# Shaping a nanobody against a nuclease-related domain protein

The target, a nuclease-related domain protein from Collinsella intestinalis: MSLYNIVRGHQPVSTFLSMVAHGESLDSGNAGEYLCAYAIEHSGLSPATHPYRNLVVPTGPRSKLETTEIDVVMLHPTGIYVIESKNYSGWVFGRADQRNWTVCLNRNTKERVPNPIRQNEGHIAALMRLLDLPRDAFVSLVVFSERCELKRVPDDTDDVLVLHRDRLVGRVRRLIGRRDARFDAAQVESIAHALDVLAEESSVEERRRHAERVKEEMPHQ

The starting nanobody (VHH): QVQLQESGGGLVQAGGSLRLSCAASGSLGRILSMGWYRQAPGKQRELVAAIYSLGSTYYANSVKGRFTISRDNAANTVYLQMNSLKPEDTAVYYCNVLILNDEARIRNYWGQGTQVTVSS

Here is the predicted structure of the unmutated complex.
């Protein structure tokens, strides 16, 4: 199975088998997030750590206990690459400044969805606060499966990209090649340490949410 | 505020052992991790070992199998057992504590540093 076919999602059975072969739980996973992390891990981008998946991070003062979940984070000496994965079908329309985008699922069905660029900027804002880093340390990547067509979406900027998943590795490689090192080795280690802690806390939260879903669908007691 | 009390460094021959300790006190909030960095002369500070709030551990590749980190939760104290020491382990070792504060910011607190010298 080639990396290209896995990343594009052209072979759904092959994607399922790859997830099982790598120990992914079918009831916990979004195939899109898994595929993004897999592509990053196996593409020679030289991230400082394995990519982080499904980080649950606080979004404001701890007295409010608000959190958000970030699909994929890649730490690299050139910056922190934050990925929002969307698995829509049909046609996608939206502007950067709109609250909601439109997804035309078929000839008779249109849905409004939250603007994924704004969603991912929210994720980045949480990390900026947690890590005390400025926005220019981060790159926003909104990544769609090949099942949809991006009919009218914002053009890429230097730090916000909207793309299909099969273009992810190539675009990130170009960004890494153009960006100066943002972090020295000590800073990379410090950030990785903080992200590793957040990842450990997030895995506990994921197990808790899974237990709650099982209880809701199959009450015990 | 946070206070870190370190102990346990010194001079030892190659192949020997030392045990570092670090006790945290004060306004500790939510401790995310406790551990050690080290810095040799002319080099950047590097993370050596950490124990996370939920019990998992990290070790730098250069110390895996030789160093063991552990924590006494009741005393908010972390220990680094350093075995099979090599001259390359010579450095100042700094206790490090990561705390998530009330403003949802991760803050580092550092000990004063403890010299470890491994003679050949």
């Amino acid at each position: 199975m080639s990396l290209y076919n896995i990343v594009r999602g052209h072979q759904p059975v092959s994607t399922f088998l790859s997830m099982v072969a790598h120990g992914e739980s079918l009831d916990s996973g979004n195939a899109g997030e898994y595929l993004c992390a897999y592509a990053i891990e196996h593409s020679g981008l030289s991230p400082a750590t394995h990519p982080y998946r499904n980080l649950v991070v606080p979004t404001g003062p701890r007295s409010k206990l608000e959190t958000t979940e970030i699909d994929v984070v890649m730490l690299h000496p050139t910056g922190i690459y934050v990925i929002e994965s969307k698995n829509y079908s049909g046609w996608v329309f939206g502007r950067a400044d709109q609250r909601n985008w439109t997804v035309c699922l078929n000839r008779n069905t249109k849905e409004r969805v939250p603007n994924p660029i704004r969603q991912n900027e929210g994720h980045i804002a949480a990390l900026m606060r947690l890590l005390d880093l400025p926005r220019d340390a981060f790159v926003s990547l909104v990544v769609f499966s090949e099942r949809c067509e991006l009919k009218r979406v914002p053009d890429d900027t230097d730090d916000v990209l909207v793309l299909h998943r099969d273009r992810l590795v190539g675009r990130v490689r170009r960004l890494i090649g153009r960006r100066d090192a943002r972090f020295d080795a000590a800073q990379v280690e410090s950030i990785a340490h903080a992200l590793d802690v957040l990842a450990e806390e997030s895995s506990v939260e994921e197990r808790r949410r899974h237990a709650e879903r099982v209880k809701e669908e199959m009450p015990h007691q | 505020q946070v206070q870190l009390q370190e102990s346990g460094g010194g001079l030892v021959q190659a192949g020997g052992s030392l045990r570092l300790s670090c006790a945290a006190s004060g306004s500790l909030g939510r401790i995310l991790s406790m551990g050690w960095y080290r810095q040799a002369p002319g080099k950047q500070r590097e993370l050596v070992a950490a124990i996370y709030s939920l019990g998992s551990t990290y070790y730098a590749n250069s110390v895996k199998g030789r160093f063991t980190i552990s924590r006494d939760n009741a005393a908010n104290t972390v220990y680094l057992q350093m075995n099979s020491l090599k001259p390359e382990d010579t450095a100042v070792y700094y206790c490090n504590v990561l705390i998530l504060n009330d403003e949802a910011r991760i803050r580092n607190y550092w000990g004063q540093g403890t010299q470890v010298t491994v003679s050949s």

The site spans a target helix carrying His193, Val197 and the acidic Glu189, Asp196, Glu200 and Glu201, a patch around Arg129 and Leu130, and the stretch from Pro58 to Glu66. Residues are numbered sequentially along each chain, not by an antibody scheme.

All structures and binding effects here are computed, not measured. Each mutant is made from the baseline, the best design so far.

## Y52I

Is Y52I predicted to make a better or a worse binder? A far worse one. The binder's Tyr52, in CDR2, lies against the target's His193, Asp196, Val197 and Glu200. The mutant has no reliable pose, perhaps because short, branched isoleucine cannot span that surface.

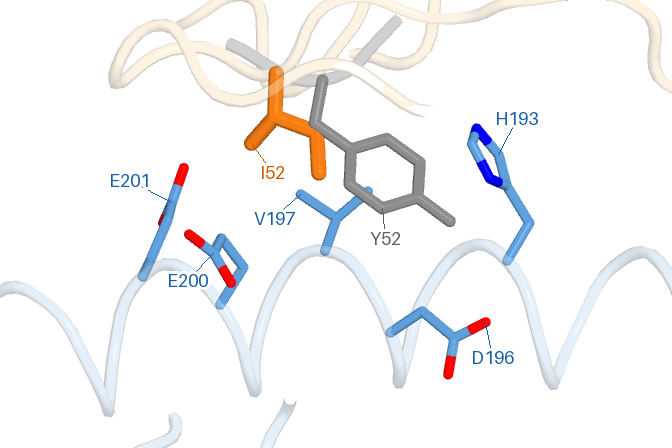
Y52I beside target His193, Asp196, Val197 and Glu200, with the old side chain gray, the new one orange and target residues blue. Only one of the repeated predictions is pictured each time, with dashes for its possible hydrogen bonds; the text counts only contacts that most of the models share.

## S56N

What is the expected net effect of S56N on binding? Essentially none. In CDR2, asparagine keeps serine's hydrogen bond to target Glu200 and adds some packing there. Either small, neutral donor seems adequate, and Ser56 stays.

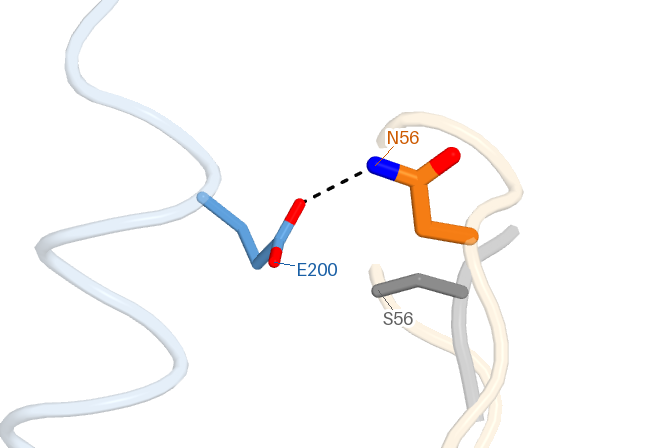
S56N beside target Glu200.

## L98N, E103Y and A104S

Is the L98N, E103Y, A104S mutant a predicted improvement or a regression? A large regression, with no dependable pose. In the baseline's CDR3, Leu98 rests on target His193, Ala104 meets Pro58, and Glu103 only grazes Pro61 and Arg129. Making two nonpolar contacts polar may hurt, but no mutation is isolated.

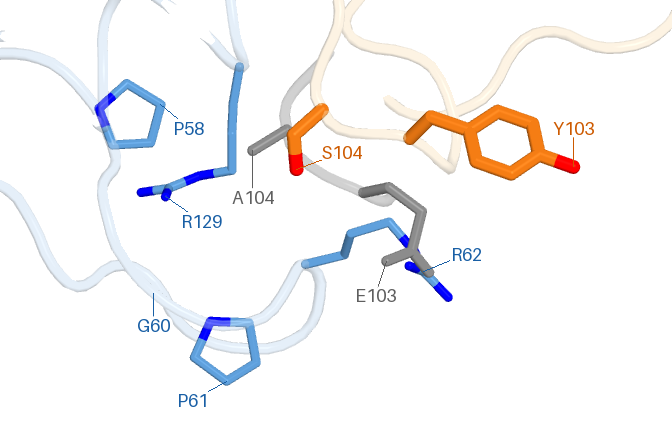
A104S and E103Y near target Pro58, Pro61 and Arg129.

## L32V, R105M and R107S

With L32V, R105M and R107S, does the modelled binder hold on any differently? Yes, much more weakly, and its placement is uncertain. Leu32 in CDR1 normally covers target Val197. In CDR3, Arg105 packs against target Arg129 and forms a salt bridge with Asp132, which Arg107 brushes. Shorter hydrophobic reach and lost charge could both contribute.

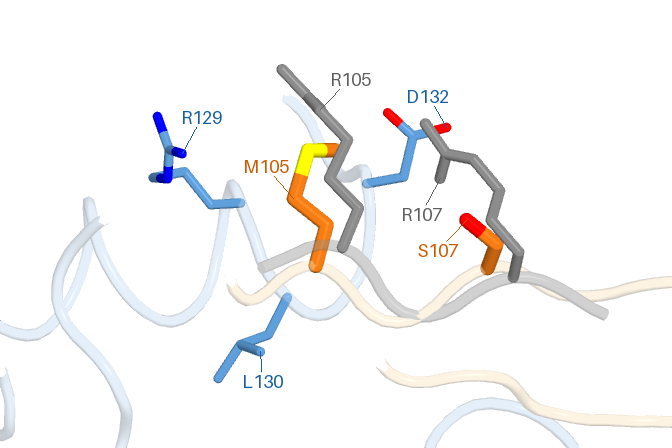
R105M and R107S near target Arg129, Leu130 and Asp132.

## S53R and R105D

Do S53R and R105D give a better or a worse predicted binder? A far worse one, lacking a credible pose. The baseline's Ser53, in CDR2, hydrogen-bonds to target Glu201, a plausible partner for arginine too. Asp105, however, would face the target's like-charged Asp132 in this arrangement, making it the likelier culprit.

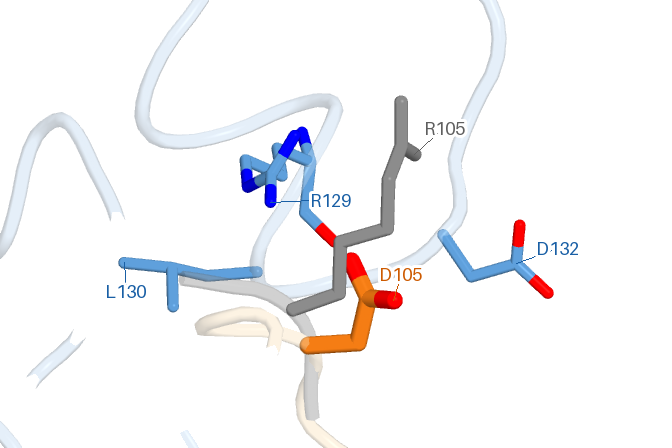
R105D near target Arg129, Leu130 and Asp132.

## R105S

What does R105S do to computed binding? It brings a net loss. Serine hydrogen-bonds to the backbone of target Arg129 but gives up the packing there and the salt bridge to Asp132, apparently a poor trade in this pose.

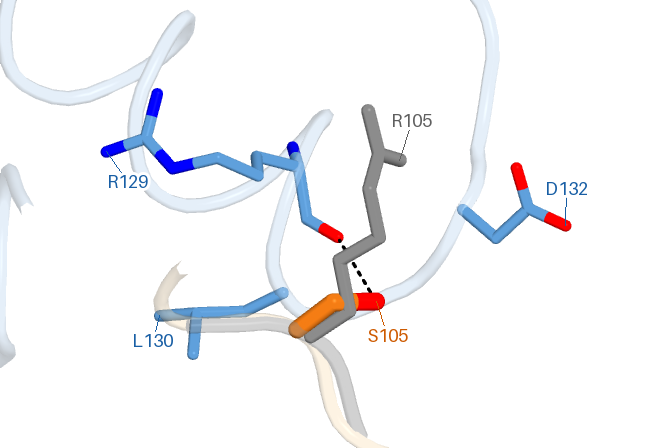
R105S near target Arg129, Leu130 and Asp132.

## R30F

Is R30F expected to improve on the baseline or regress? It regresses sharply, and no convincing pose emerges. Arg30 in CDR1 pairs with target Glu201, which uncharged phenylalanine cannot do. That salt bridge probably helps anchor the binder.

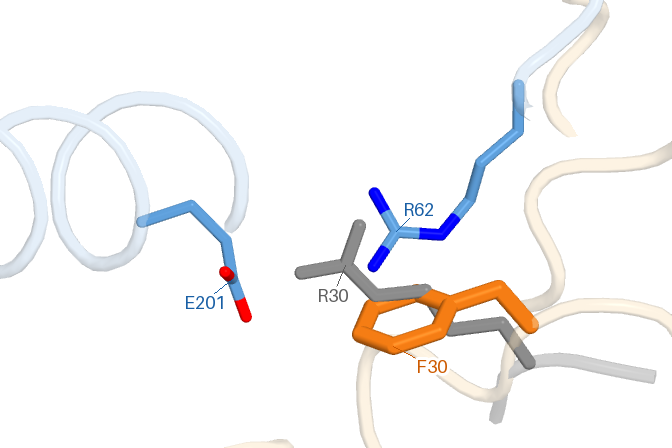
R30F with target Arg62 and Glu201.

## L54H and S56E

Do L54H and S56E change the predicted grip? Yes, it loosens. In CDR2, Leu54 packs against target Glu200 and Val204; histidine keeps Val204 and hydrogen-bonds to Glu201. Glu56 gains a salt bridge with target Arg207 but replaces the hydrogen bond to Glu200 with a like-charge encounter. The binder's Tyr52 also leaves His193 and Asp196. Repulsion is a plausible cause, though the mutations are not separated.

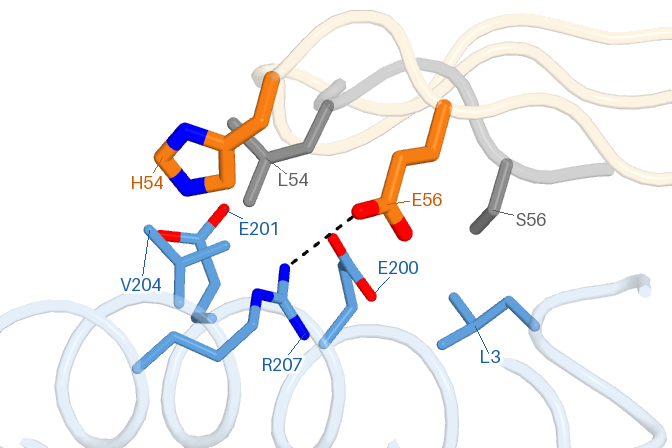
L54H and S56E near target Glu200, Glu201, Val204 and Arg207.

## L54M

Does L54M make the modelled binder better or worse? Neither; it stays comparable. Methionine loses leucine's packing and only skims target Glu200 and Glu201, suggesting that this packing matters little. The starting design remains the baseline.

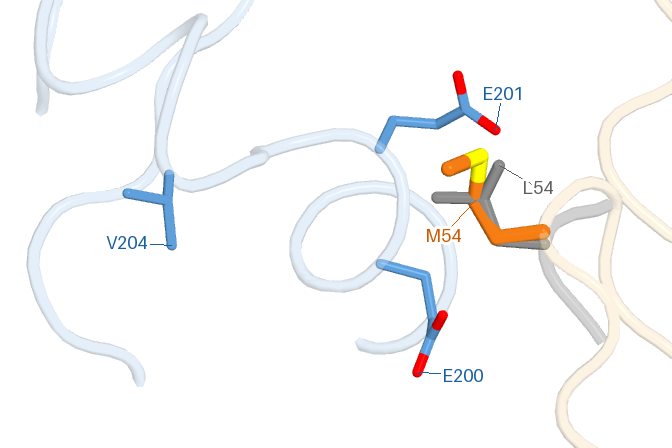
L54M near target Glu200, Glu201 and Val204.

## G29S, S53R and A104H

What is the predicted net effect of G29S, S53R and A104H? A gain, and this mutant becomes the baseline. Position 29 in CDR1 has no lasting target contact before or after. Arg53 turns the hydrogen bond with target Glu201 into a salt bridge, while His104 keeps the Pro58 contact and hydrogen-bonds to the Gly60 backbone.

Elsewhere, the binder's Arg107 pairs with Asp132, though Tyr52 and Leu54 lose some packing. Either Arg53 or His104 could drive the gain.

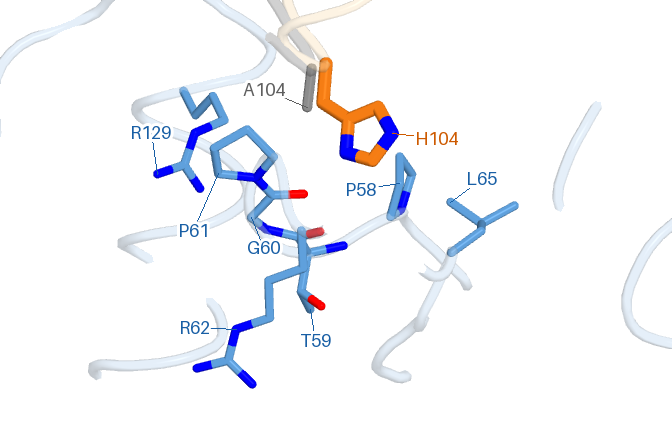
A104H beside target Pro58, Gly60 and Pro61.

## R105D

On this baseline, is R105D a computed improvement or a regression? A severe regression, without a trustworthy pose. This mutation alone suffices here, presumably because it replaces attraction to target Asp132 with repulsion.

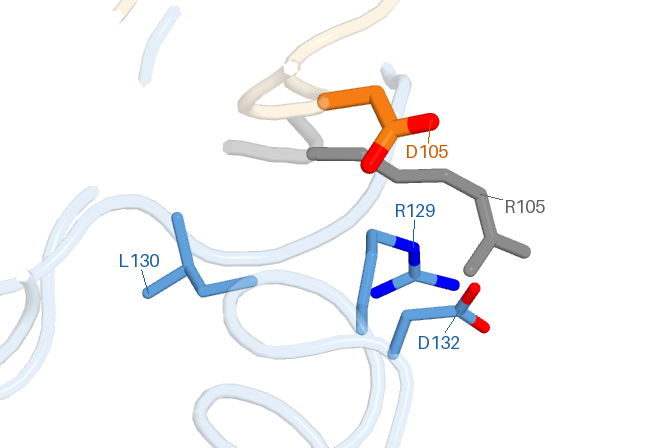
R105D near target Arg129, Leu130 and Asp132, with the mutant superposed on the baseline's pose.

## S29G, R53S and H104G

With S29G, R53S and H104G, is the binder expected to hold on differently? Yes, less well. Gly29 only grazes target Arg62, Ser53 returns to a simple hydrogen bond with Glu201, and Gly104 loses both the Pro58 packing and the Gly60 bond. This supports the value of Arg53, His104 or both.

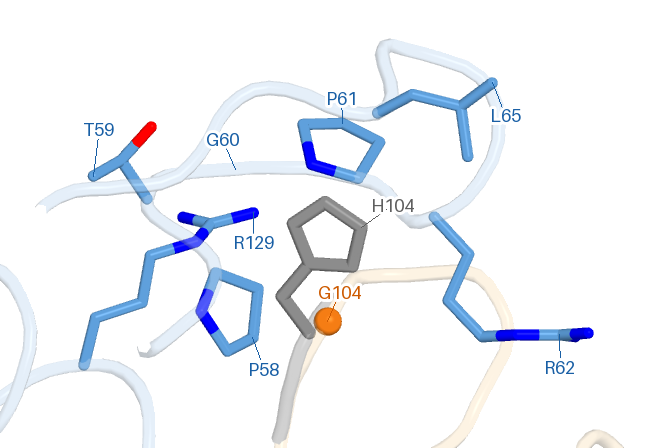
H104G beside target Pro58, Gly60, Pro61 and Arg62.

## Y52R and L98M

Are Y52R and L98M predicted to make a better or a worse binder? A better one, and both are carried forward. Arg52 retains tyrosine's contact with target Val197 and forms a salt bridge where tyrosine only packed against Glu200. Its long stem and charged tip appear well suited to this mixed surface. Met98 keeps leucine's contacts with His193 and Val197 and also reaches Ala194, so the credit may be shared.

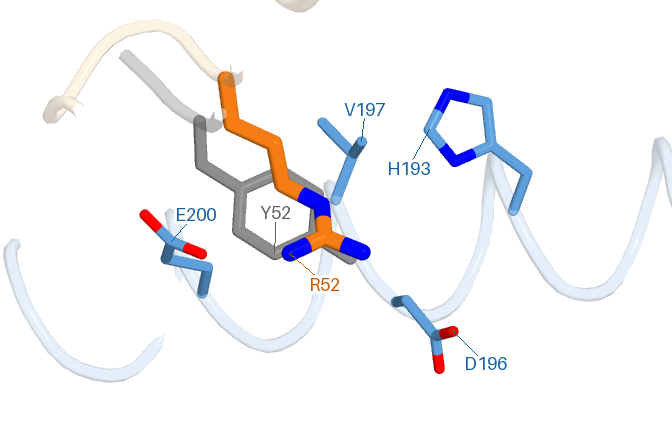
Y52R beside target His193, Asp196, Val197 and Glu200.

## S33D, L54T and E103R

How do S33D, L54T and E103R affect modelled binding overall? They reduce it. Asp33 in CDR1 preserves serine's hydrogen bond to target His193 and touches Val197. Thr54 hydrogen-bonds to Glu200 but loses Val204, and position 103 remains peripheral. The binder's framework Leu47 also loses its contacts with Glu189 and His193. Adding negative charge beside an acidic helix may contribute, but the cause is unresolved.

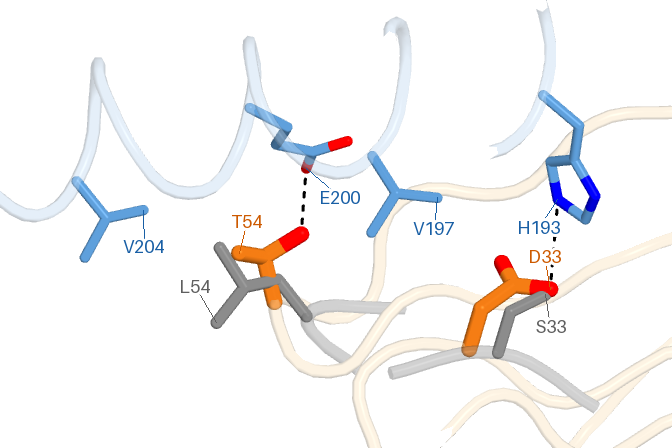
L54T and S33D near target His193, Val197, Glu200 and Val204.

## I106G

Is I106G a predicted step forward or back? A step back. Ile106 in CDR3 packs against target Leu130 and Leu198. Glycine keeps the backbone hydrogen bond to Leu130 and adds one to Arg129, but has no side chain to pack. Backbone bonding apparently cannot replace that hydrophobic contact.

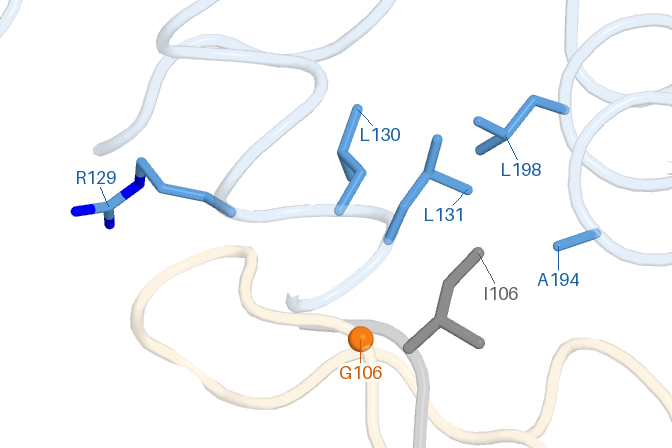
I106G near target Arg129, Leu130 and Leu198.

## R105D with Arg52 and Met98 present

Does R105D alter this baseline's computed hold? Yes, it holds on better, and the mutation is kept. The pose shifts. Arg105 paired with target Asp132 but sat near the like-charged Arg129; Asp105 instead forms a salt bridge with Arg129 and packs against Gly60 and Pro61. The binder's Arg52 gains a hydrogen bond to His193, and framework Tyr37 gains one to Ser190, while Leu47's backbone bond to Glu189 disappears.

Only Y52R and L98M distinguish this background from the last one that rejected R105D. One or both probably make the shifted pose accessible.

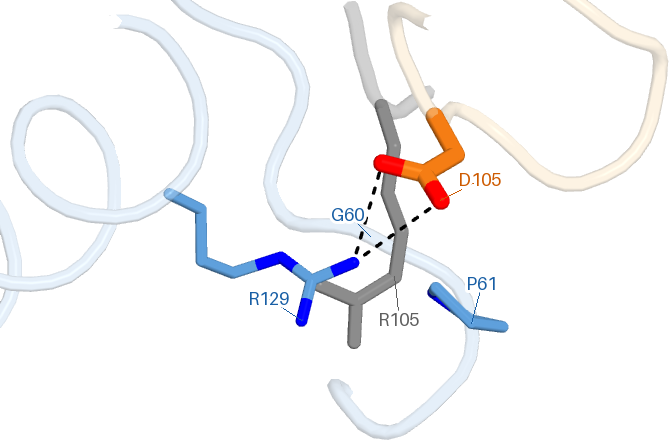
R105D near target Gly60, Pro61 and Arg129, with the baseline superposed on the mutant's pose.

## The resulting design

The best design carries G29S, Y52R, S53R, L98M, A104H and R105D. Its interface is confidently modelled, and it is predicted to bind far better than the start.

Its sequence: QVQLQESGGGLVQAGGSLRLSCAASGSLSRILSMGWYRQAPGKQRELVAAIRRLGSTYYANSVKGRFTISRDNAANTVYLQMNSLKPEDTAVYYCNVMILNDEHDIRNYWGQGTQVTVSS

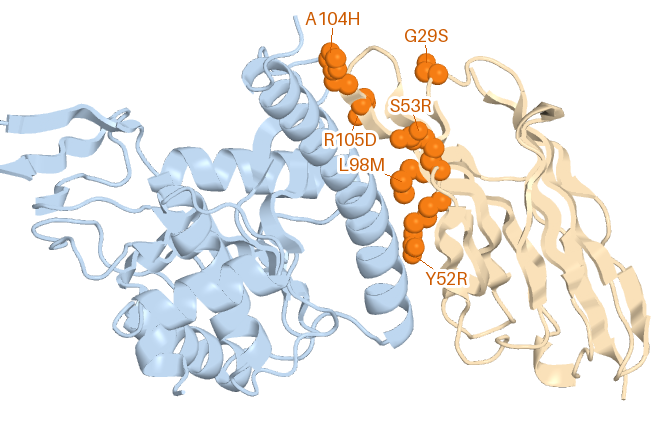
The final complex, with the target pale blue, the binder pale orange and side chains that differ from the start as orange spheres.

## What this target wants

The predictions favor positive charge facing the acidic helix: binder Arg30 and Arg53 at Glu201, and Arg52 at Asp196 and Glu200. Neutral hydrogen-bonding residues complement them, with Ser33 at His193, Tyr37 at Ser190, Tyr58 at Glu189, and serine or asparagine at 56 beside Glu200.

They also favor hydrophobic side chains at binder positions 32 and 98, covering Val197, and at 106, against Leu130. His104 supports the contact with the target's Gly60 loop, while position 54 tolerates methionine.

Avoid removing Arg30's charge, putting isoleucine at 52 or stripping the side chain from 106, and be wary of acids at 33 and 56. Position 105 needs a charge matched to the pose: arginine when it faces target Asp132, and aspartate when it can reach Arg129, which happens here only with Arg52 and Met98 present.